# Mutating a nanobody against a colicin immunity protein

An arginine on one of the target's helices offers a binder two kinds of surface: a charged tip to pair with and a long stem to pack against. It lies in the site examined here, on a colicin immunity protein from an unclassified Pseudomonas. The binder is a 115-residue nanobody. All structures and effects are determined by computation, not by experiment.

Target sequence: MKVENEIIKLEGAQLIDALCEIEYIMISLREMGRYYYQNVQSPPTDETHLEYALETTRFIDENLIFDRLNKVRAILSAPFNSELGDDDMDDIERAIETVKFWSKPGD

Starting nanobody: QVQLVESGGGLVQAGGSLRLSCAASGFPVHRNDVYWYRQAPGKEREWVAAIMAFRSITEYADSVKGRFTISRDNAKNTVYLQMNSLKPEDTAVYYCYVLALDEYWGQGTQVTVSA

Predicted complex (target, then binder):
């Protein structure tokens, strides 16, 4: 970790913009789960599960969730010094190298 | 301030190869997902390939998988698209694209594949 990257200064307004994107996603996912499993159909049926899955997919696609997460990532990463080390990585790349992600079934 | 500049397009015979470059300025290219899109005359712009931020995870449209390779040189702040086994249907203007705080498109580079 480069010394200048040990403490990062961010303008509060930019940080609030990132937090607002996160809050939109978090509340929306929570409200969809509550609607389908706690308030509209009890007990849940196979149809309820399918409707929730379809709505979640629509939410992700239609409300630009990927773009919102890209904005959060851009805000959080921008103040880091991006100088490459001997391994051709900056400090952020090296730190997140081990983050796990989804693999398709059978991989 | 942020700029993307494509280069490397041209005329090539079917079965041939070209390497496109997308030179980025104003931001570190490895901190953003970088996409290649293409647009043939009279058609909608379509996604071709992507290389993910930070980790060099790559994705390809089915129509180019196995023929095209996207790569990134972080030191040169440049993303490449190696296009092999080119077909006439690959004829298009090729654009690089980044979505960060805003959308950024390059000017495009023409690729023409003759039969």
């Amino acid at each position: 970790m480069k010394v200048e990257n040990e403490i990062i200064k961010l303008e509060g307004a930019q940080l609030i913009d990132a937090l607002c994107e996160i809050e939109y996603i978090m509340i929306s996912l929570r409200e969809m789960g509550r609607y389908y499993y706690q308030n509209v159909q009890s007990p849940p049926t196979d149809e309820t599960h399918l409707e929730y899955a379809l709505e979640t997919t629509r939410f992700i696609d239609e409300n630009l969730i990927f773009d919102r997460l890209n904005k959060v990532r851009a805000i959080l990463s921008a103040p880091f010094n991006s100088e490459l080390g001997d391994d051709d990585m900056d400090d952020i790349e090296r730190a997140i190298e081990t983050v796990k992600f989804w693999s398709k079934p059978g991989d | 301030q942020v700029q993307l500049v494509e280069s490397g397009g041209g005329l090539v015979q079917a079965g041939g190869s070209l390497r496109l470059s997308c030179a980025a300025s104003g931001f570190p290219v490895h901190r953003n997902d970088v996409y290649w899109y293409r647009q043939a005359p009279g058609k909608e712009r379509e996604w071709v390939a992507a290389i993910m931020a930070f980790r060099s995870i790559t994705e390809y449209a089915d129509s180019v998988k196995g023929r095209f390779t996207i790569s990134r040189d972080n030191a040169k702040n440049t993303v490449y698209l190696q296009m092999n086994s080119l077909k006439p249907e690959d004829t298009a203007v090729y654009y690089c694209y980044v979505l960060a705080l805003d959308e950024y498109w390059g000017q495009g580079t023409q690729v023409t594949v003759s039969a």

Numbering runs sequentially along each chain, without an antibody scheme, and residues are the nanobody's unless assigned to the target. Each step mutates the current lead, the best design so far, and is judged against it.

## Step 1: H30N, F54Y and A100D

His30 in CDR1 hydrogen-bonds to the target's Asp90 and rests against its Glu93. Phe54 in CDR2 lies on the target's Arg73, Ile92, Glu93 and Ile96, while Ala100 in CDR3 grazes its Lys71 and Ala74. Predicted binding improves after H30N, F54Y and A100D, and the variant becomes the current lead.

Asn30 hydrogen-bonds to both Asp90 and Glu93 of the target, Tyr54 keeps most of the ring's packing, and Asp100 stays peripheral. Framework Asn74 gains a hydrogen bond to the target's Asp88 backbone. An amide plausibly suits this acidic patch, but no single mutation can take the credit.

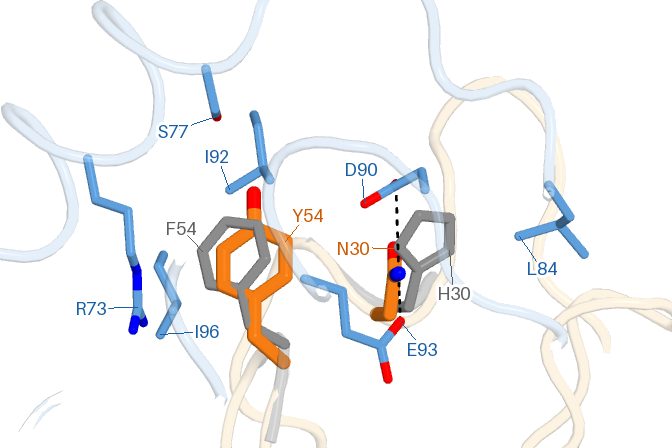
F54Y and H30N near the target's Asp90, Ile92, Glu93 and Ile96, with old side chains gray, new ones orange and target residues blue. Here and below, any dashes link polar atoms that lie close in one sampled model; the text follows the consensus of the predictions, so the two can differ.

## Step 2: D33Q, Y54L and L101F

Asp33 forms a salt bridge with the target's Arg73, Tyr54 covers its Ile92, Glu93 and Ile96, and Leu101 skims its Lys71, Ala74 and Ile75. The variant with D33Q, Y54L and L101F is predicted to bind far worse and is dropped.

It cannot be placed reliably on the target. Losing a charge pair and an aromatic ring together may be too costly, though the larger Phe101 could also contribute.

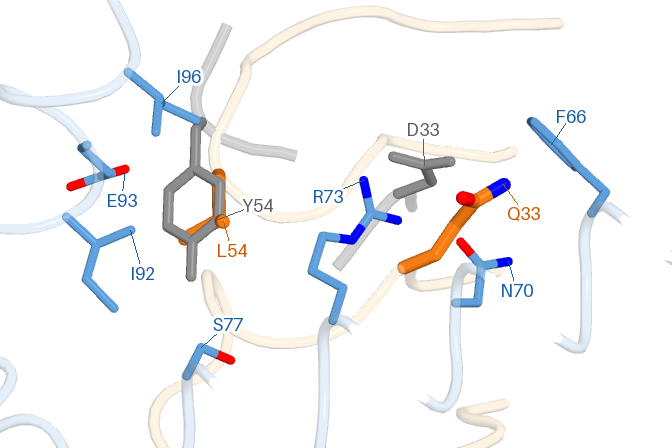
Y54L and D33Q with the target's Arg73, Ile92, Glu93 and Ile96.

## Step 3: P28T, Y54F and D100A

Pro28 rests on the target's Ser82, Tyr54 lies on its Ile92, Glu93 and Ile96, and Asp100 brushes its Ala74. Versus the current lead, the combination of P28T, Y54F and D100A binds worse in the model and is set aside.

Thr28 hardly reaches the target's Ser82, and Asn74 loses its hydrogen bonds to the target's Asp88 and Glu93. Phe54 still packs well. Either the lost proline or the reversions at 54 and 100 could be responsible.

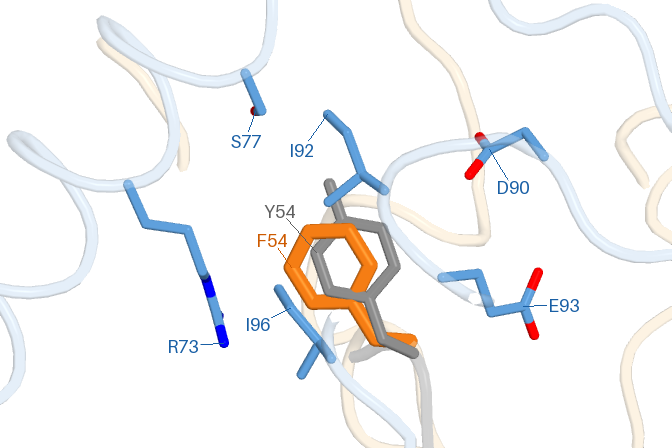
Y54F among the target's Arg73, Ile92, Glu93 and Ile96.

## Step 4: M52R

Met52 in CDR2 makes no lasting contact with the target. Per the model, M52R probably leaves recognition intact, and methionine is retained.

Arg52 also fails to engage the target, which likely explains the tolerance. A salt bridge appears between framework Arg72 and the target's Glu93, without evident benefit.

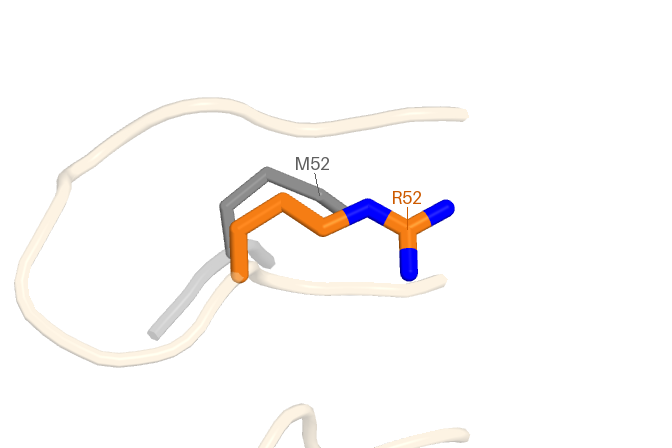
M52R, with no target residue close enough to be drawn.

## Step 5: R31L, D33S and R55G

Arg31 hydrogen-bonds to the target's backbone at Ser77, Ala78 and Phe80, and Arg55 does so at Ile96, Glu97 and Val99. Asp33 pairs with the target's Arg73. With R31L, D33S and R55G, the predicted hold is far looser, and the variant is discarded.

No dependable binding arrangement emerges. Leucine and glycine have no side-chain donors to offer the backbone, and serine has no charge. These losses plausibly add up, but their shares are unknown.

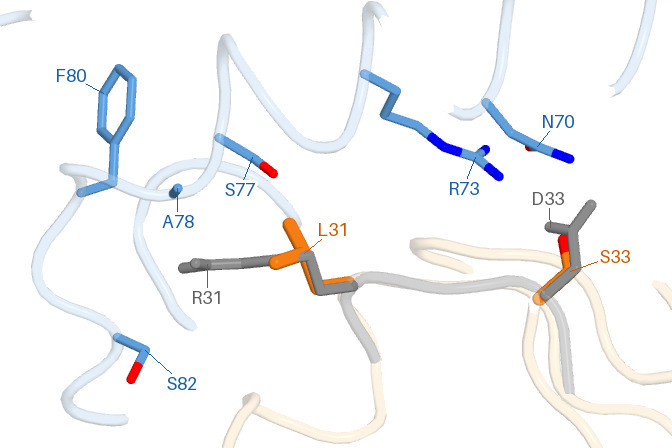
R31L and D33S, laid onto the earlier design's pose, near the target's Arg73, Ser77, Ala78 and Phe80.

## Step 6: L99N

Leu99 in CDR3 leans against the target's Asp67. Computed binding remains comparable after L99N, so leucine stays.

Asn99 hydrogen-bonds to the same aspartate. A polar contact replaces a nonpolar one, apparently an even trade.

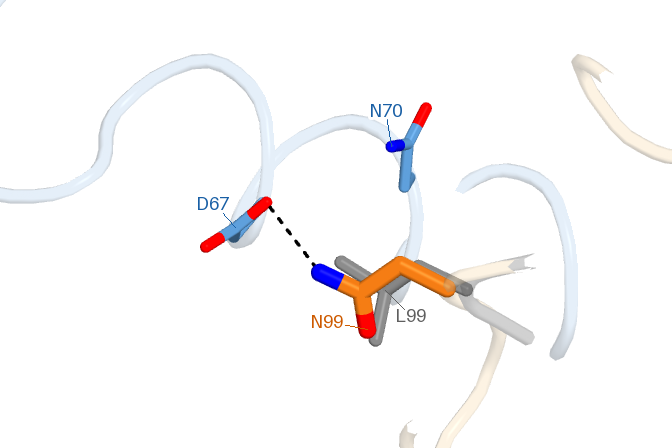
L99N beside the target's Asp67 and Asn70.

## Step 7: D33N

Asp33 sets its negative charge against the target's Arg73. The D33N variant is expected to bind about as well, and the current lead keeps aspartate.

Asn33 hydrogen-bonds to that arginine. A neutral acceptor of the same size seems sufficient, so loss of this charge alone is unlikely to explain steps 2 and 5.

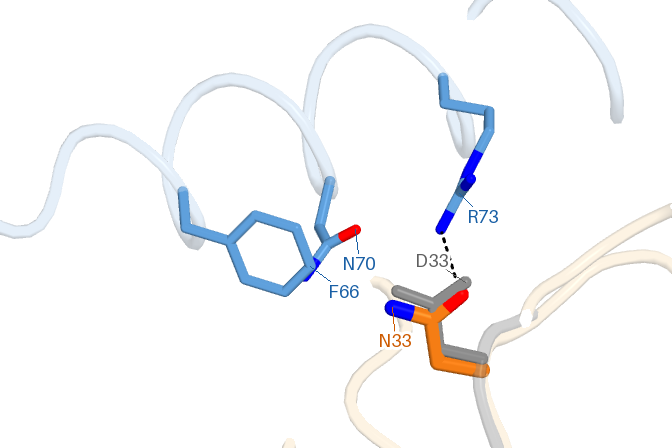
D33N near the target's Phe66, Asn70 and Arg73.

## Step 8: N32P

Asn32 sits in CDR1 with no persistent target contact. Versus the current lead, N32P is predicted to bind better, and it is carried forward.

Pro32 only grazes the target's Arg73, too little to explain the gain. Proline restricts backbone rotation, so it may hold the loop in a shape that suits the site.

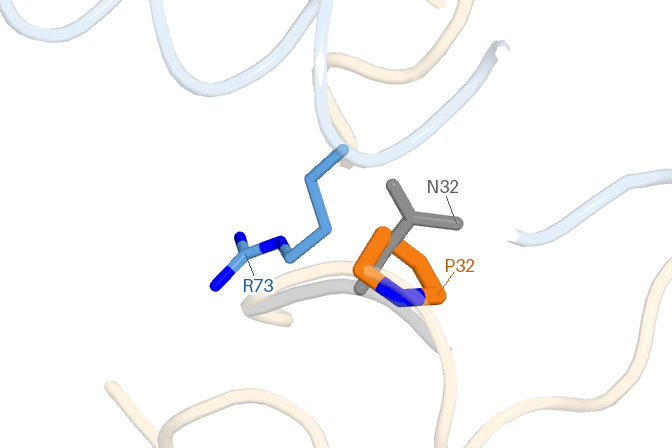
N32P next to the target's Arg73.

## Step 9: D100S

Asp100 lightly touches the target's Lys71 and Ala74. Per the model, D100S probably leaves recognition unchanged, and aspartate remains.

Ser100 brushes the same residues and the target's Asn70. Arg55 gains packing on the target's Ile96, while Arg31 loses it on the target's Phe80. The negative charge at 100 appears dispensable despite the nearby lysine.

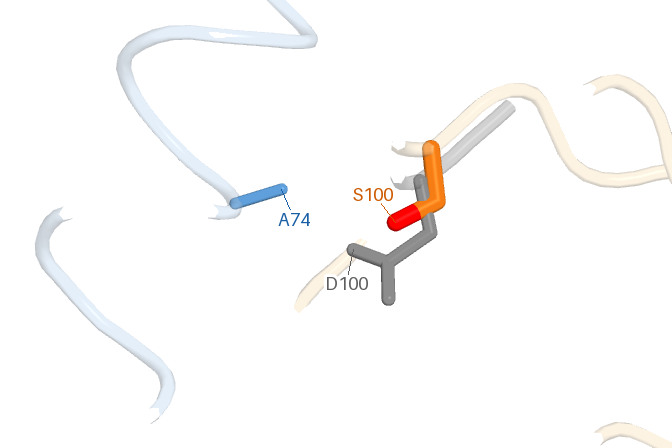
D100S beside the target's Ala74.

## Step 10: S56G

Ser56 follows Arg55 in CDR2 and has no regular contact with the target. With S56G, the modelled hold is tighter, and this variant becomes the current lead.

Gly56 makes no steady contact either. The salt bridge from Arg72 to the target's Glu93 appears, but it brought no gain in step 4, so contacts alone do not explain the result. Glycine may permit a backbone turn that serine strains.

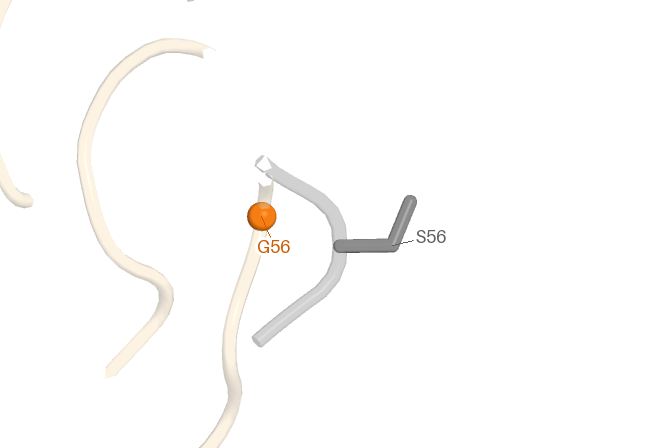
S56G, with no target residue near enough to be shown.

## Step 11: P32H

Pro32 just reaches the target's Arg73. Predicted binding deteriorates sharply after P32H, and proline is kept.

His32 brushes the target's Ala74 instead. Ala53 loses its packing on the target's Arg73, and Leu101 on its Ala74. New contacts, including a salt bridge from Arg31 to the target's Asp90, do not compensate. The bulkier residue, lacking proline's backbone constraint, may change how the loops sit.

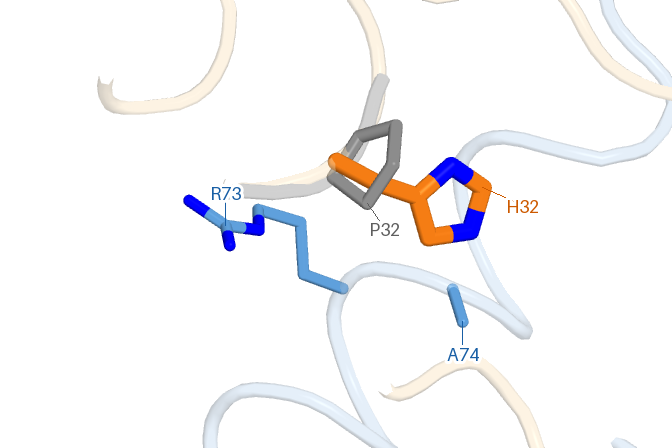
P32H with the target's Arg73 and Ala74.

## Step 12: R55K

Arg55 hydrogen-bonds to the target's backbone at Ile96, Glu97 and Val99, and lies against its Glu97 and Phe101. The R55K variant binds about as well in the model, so arginine stays.

Lys55 keeps the backbone bonds to the target's Glu97 and Val99 and packs on its Ile96, Val99 and Phe101. Either long, positive side chain seems able to serve the carbonyls where this helix ends.

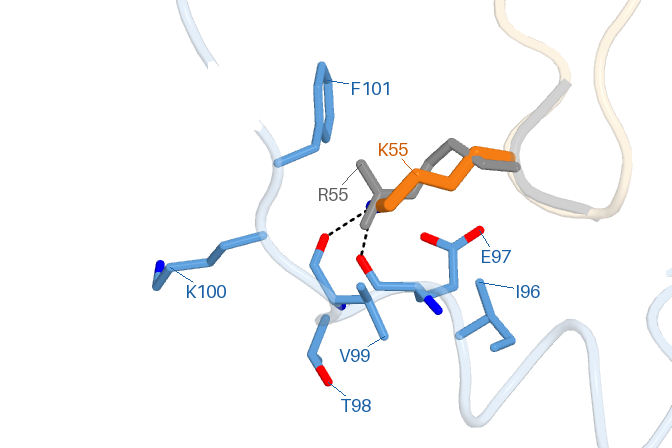
R55K near the target's Ile96, Glu97, Val99 and Phe101.

## Step 13: Y54T

In the current lead, Tyr54 spans the target's Arg73, Ile92, Glu93 and Ile96. Against that design, Y54T is computed to bind worse and is not adopted.

Thr54 retains only a glancing contact with the target's Ile96, and Ala53 no longer packs on its Arg73. Arg31 trades the target's Ser77 for its Asp90 and Ile92. Threonine is probably too short to cover the nonpolar surface that a ring buries.

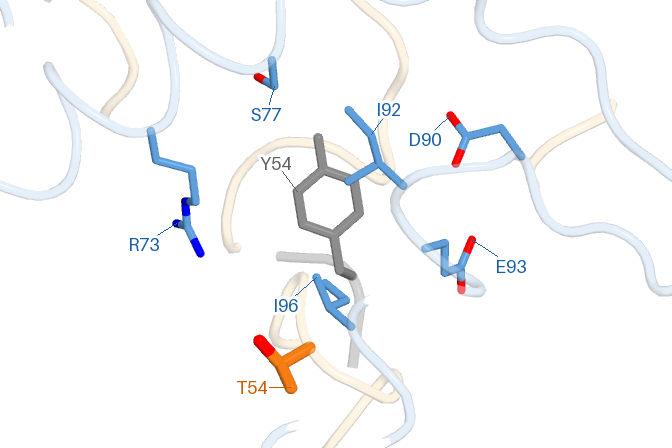
Y54T among the target's Arg73, Ile92, Glu93 and Ile96.

## Step 14: N30V, Y54I and L101I

Asn30 hydrogen-bonds to the target's Asp90 and Glu93, Tyr54 covers the patch around its Ile92 and Ile96, and Leu101 rests on its Ala74. Per the model, N30V, Y54I and L101I together probably impair recognition severely, and none is kept.

The complex has no trustworthy placement. Valine's side chain cannot donate hydrogen bonds and isoleucine lacks a flat face, but the damage cannot be traced to one position.

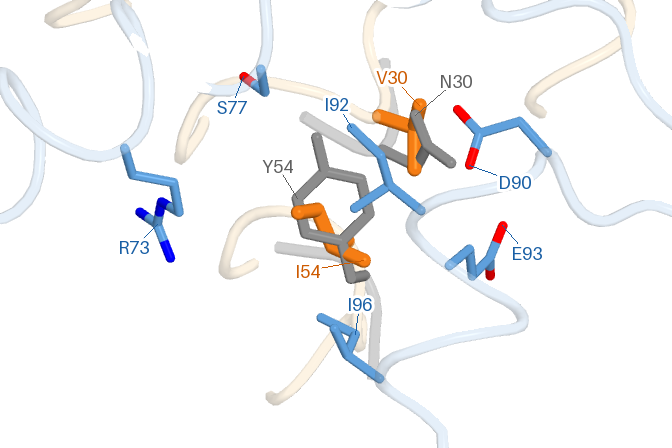
Y54I and N30V near the target's Asp90, Ile92, Glu93 and Ile96.

## Step 15: N30S

Asn30 links the target's Asp90 and Glu93 through hydrogen bonds. With N30S, the predicted hold is looser, so asparagine remains.

Ser30 makes only faint contact with either acid. Its hydroxyl can donate a hydrogen bond but probably falls short, suggesting that reach matters as well as polarity.

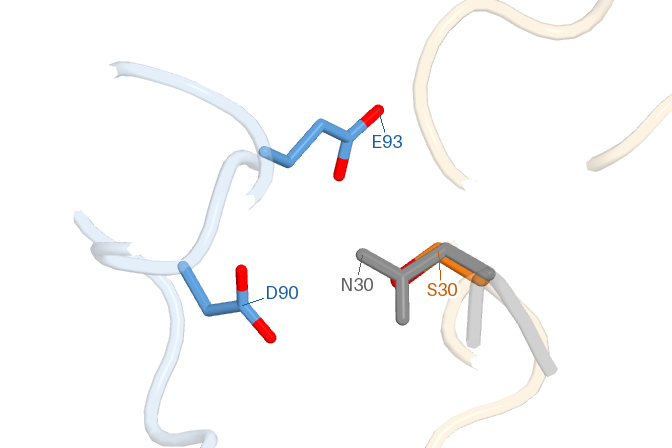
N30S facing the target's Asp90 and Glu93.

## Step 16: P32E, Y54H and D100I

Pro32 skims the target's Arg73, Tyr54 packs on that arginine and the target's Ile92, Glu93 and Ile96, and Asp100 grazes its Ala74. Modelled binding deteriorates greatly after P32E, Y54H and D100I, and the current lead stands.

The variant settles into no credible arrangement. Glutamate removes the proline constraint and histidine offers a smaller, more polar ring, though neither is isolated from the other or from Ile100.

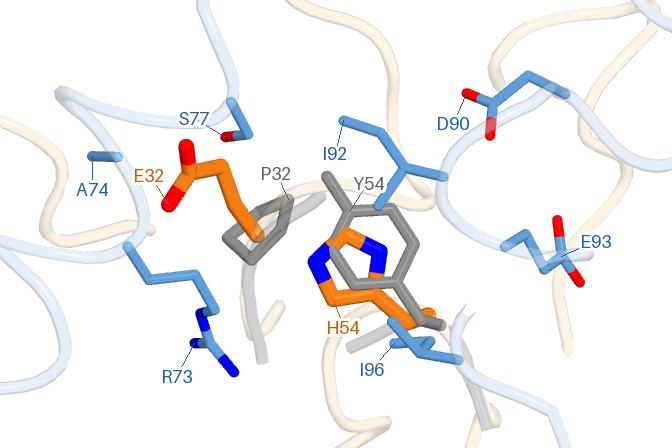
Y54H and P32E near the target's Arg73, Ala74, Ile92 and Ile96.

## What the target asks of a binder

The best design carries H30N, N32P, F54Y, S56G and A100D. It is predicted to bind far better than the starting nanobody, with moderate confidence in the modelled interface.

Final nanobody: QVQLVESGGGLVQAGGSLRLSCAASGFPVNRPDVYWYRQAPGKEREWVAAIMAYRGITEYADSVKGRFTISRDNAKNTVYLQMNSLKPEDTAVYYCYVLDLDEYWGQGTQVTVSA

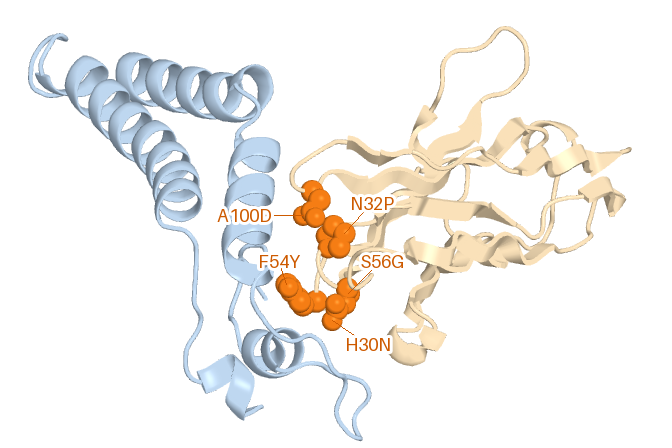
The final complex, with the target pale blue, the binder pale orange and side chains that differ from the start as orange spheres.

The predictions favor a large aromatic residue at 54, covering the target's Arg73, Ile92, Glu93 and Ile96, and asparagine at 30, reaching its Asp90 and Glu93. Position 33 suits aspartate or asparagine opposite the target's Arg73, and position 55 suits arginine or lysine against the backbone around its Glu97. Proline at 32 and glycine at 56 are preferred, probably for loop shape.

Pro28, Arg31 and Leu101 also meet the target, and framework Arg72 and Asn74 engage its Glu93, but none is tested alone. Positions 52, 99 and 100 tolerate the single mutations tried. The predictions argue against shortening the side chain at 30 or 54, placing histidine at 32, or stripping several established contacts at once.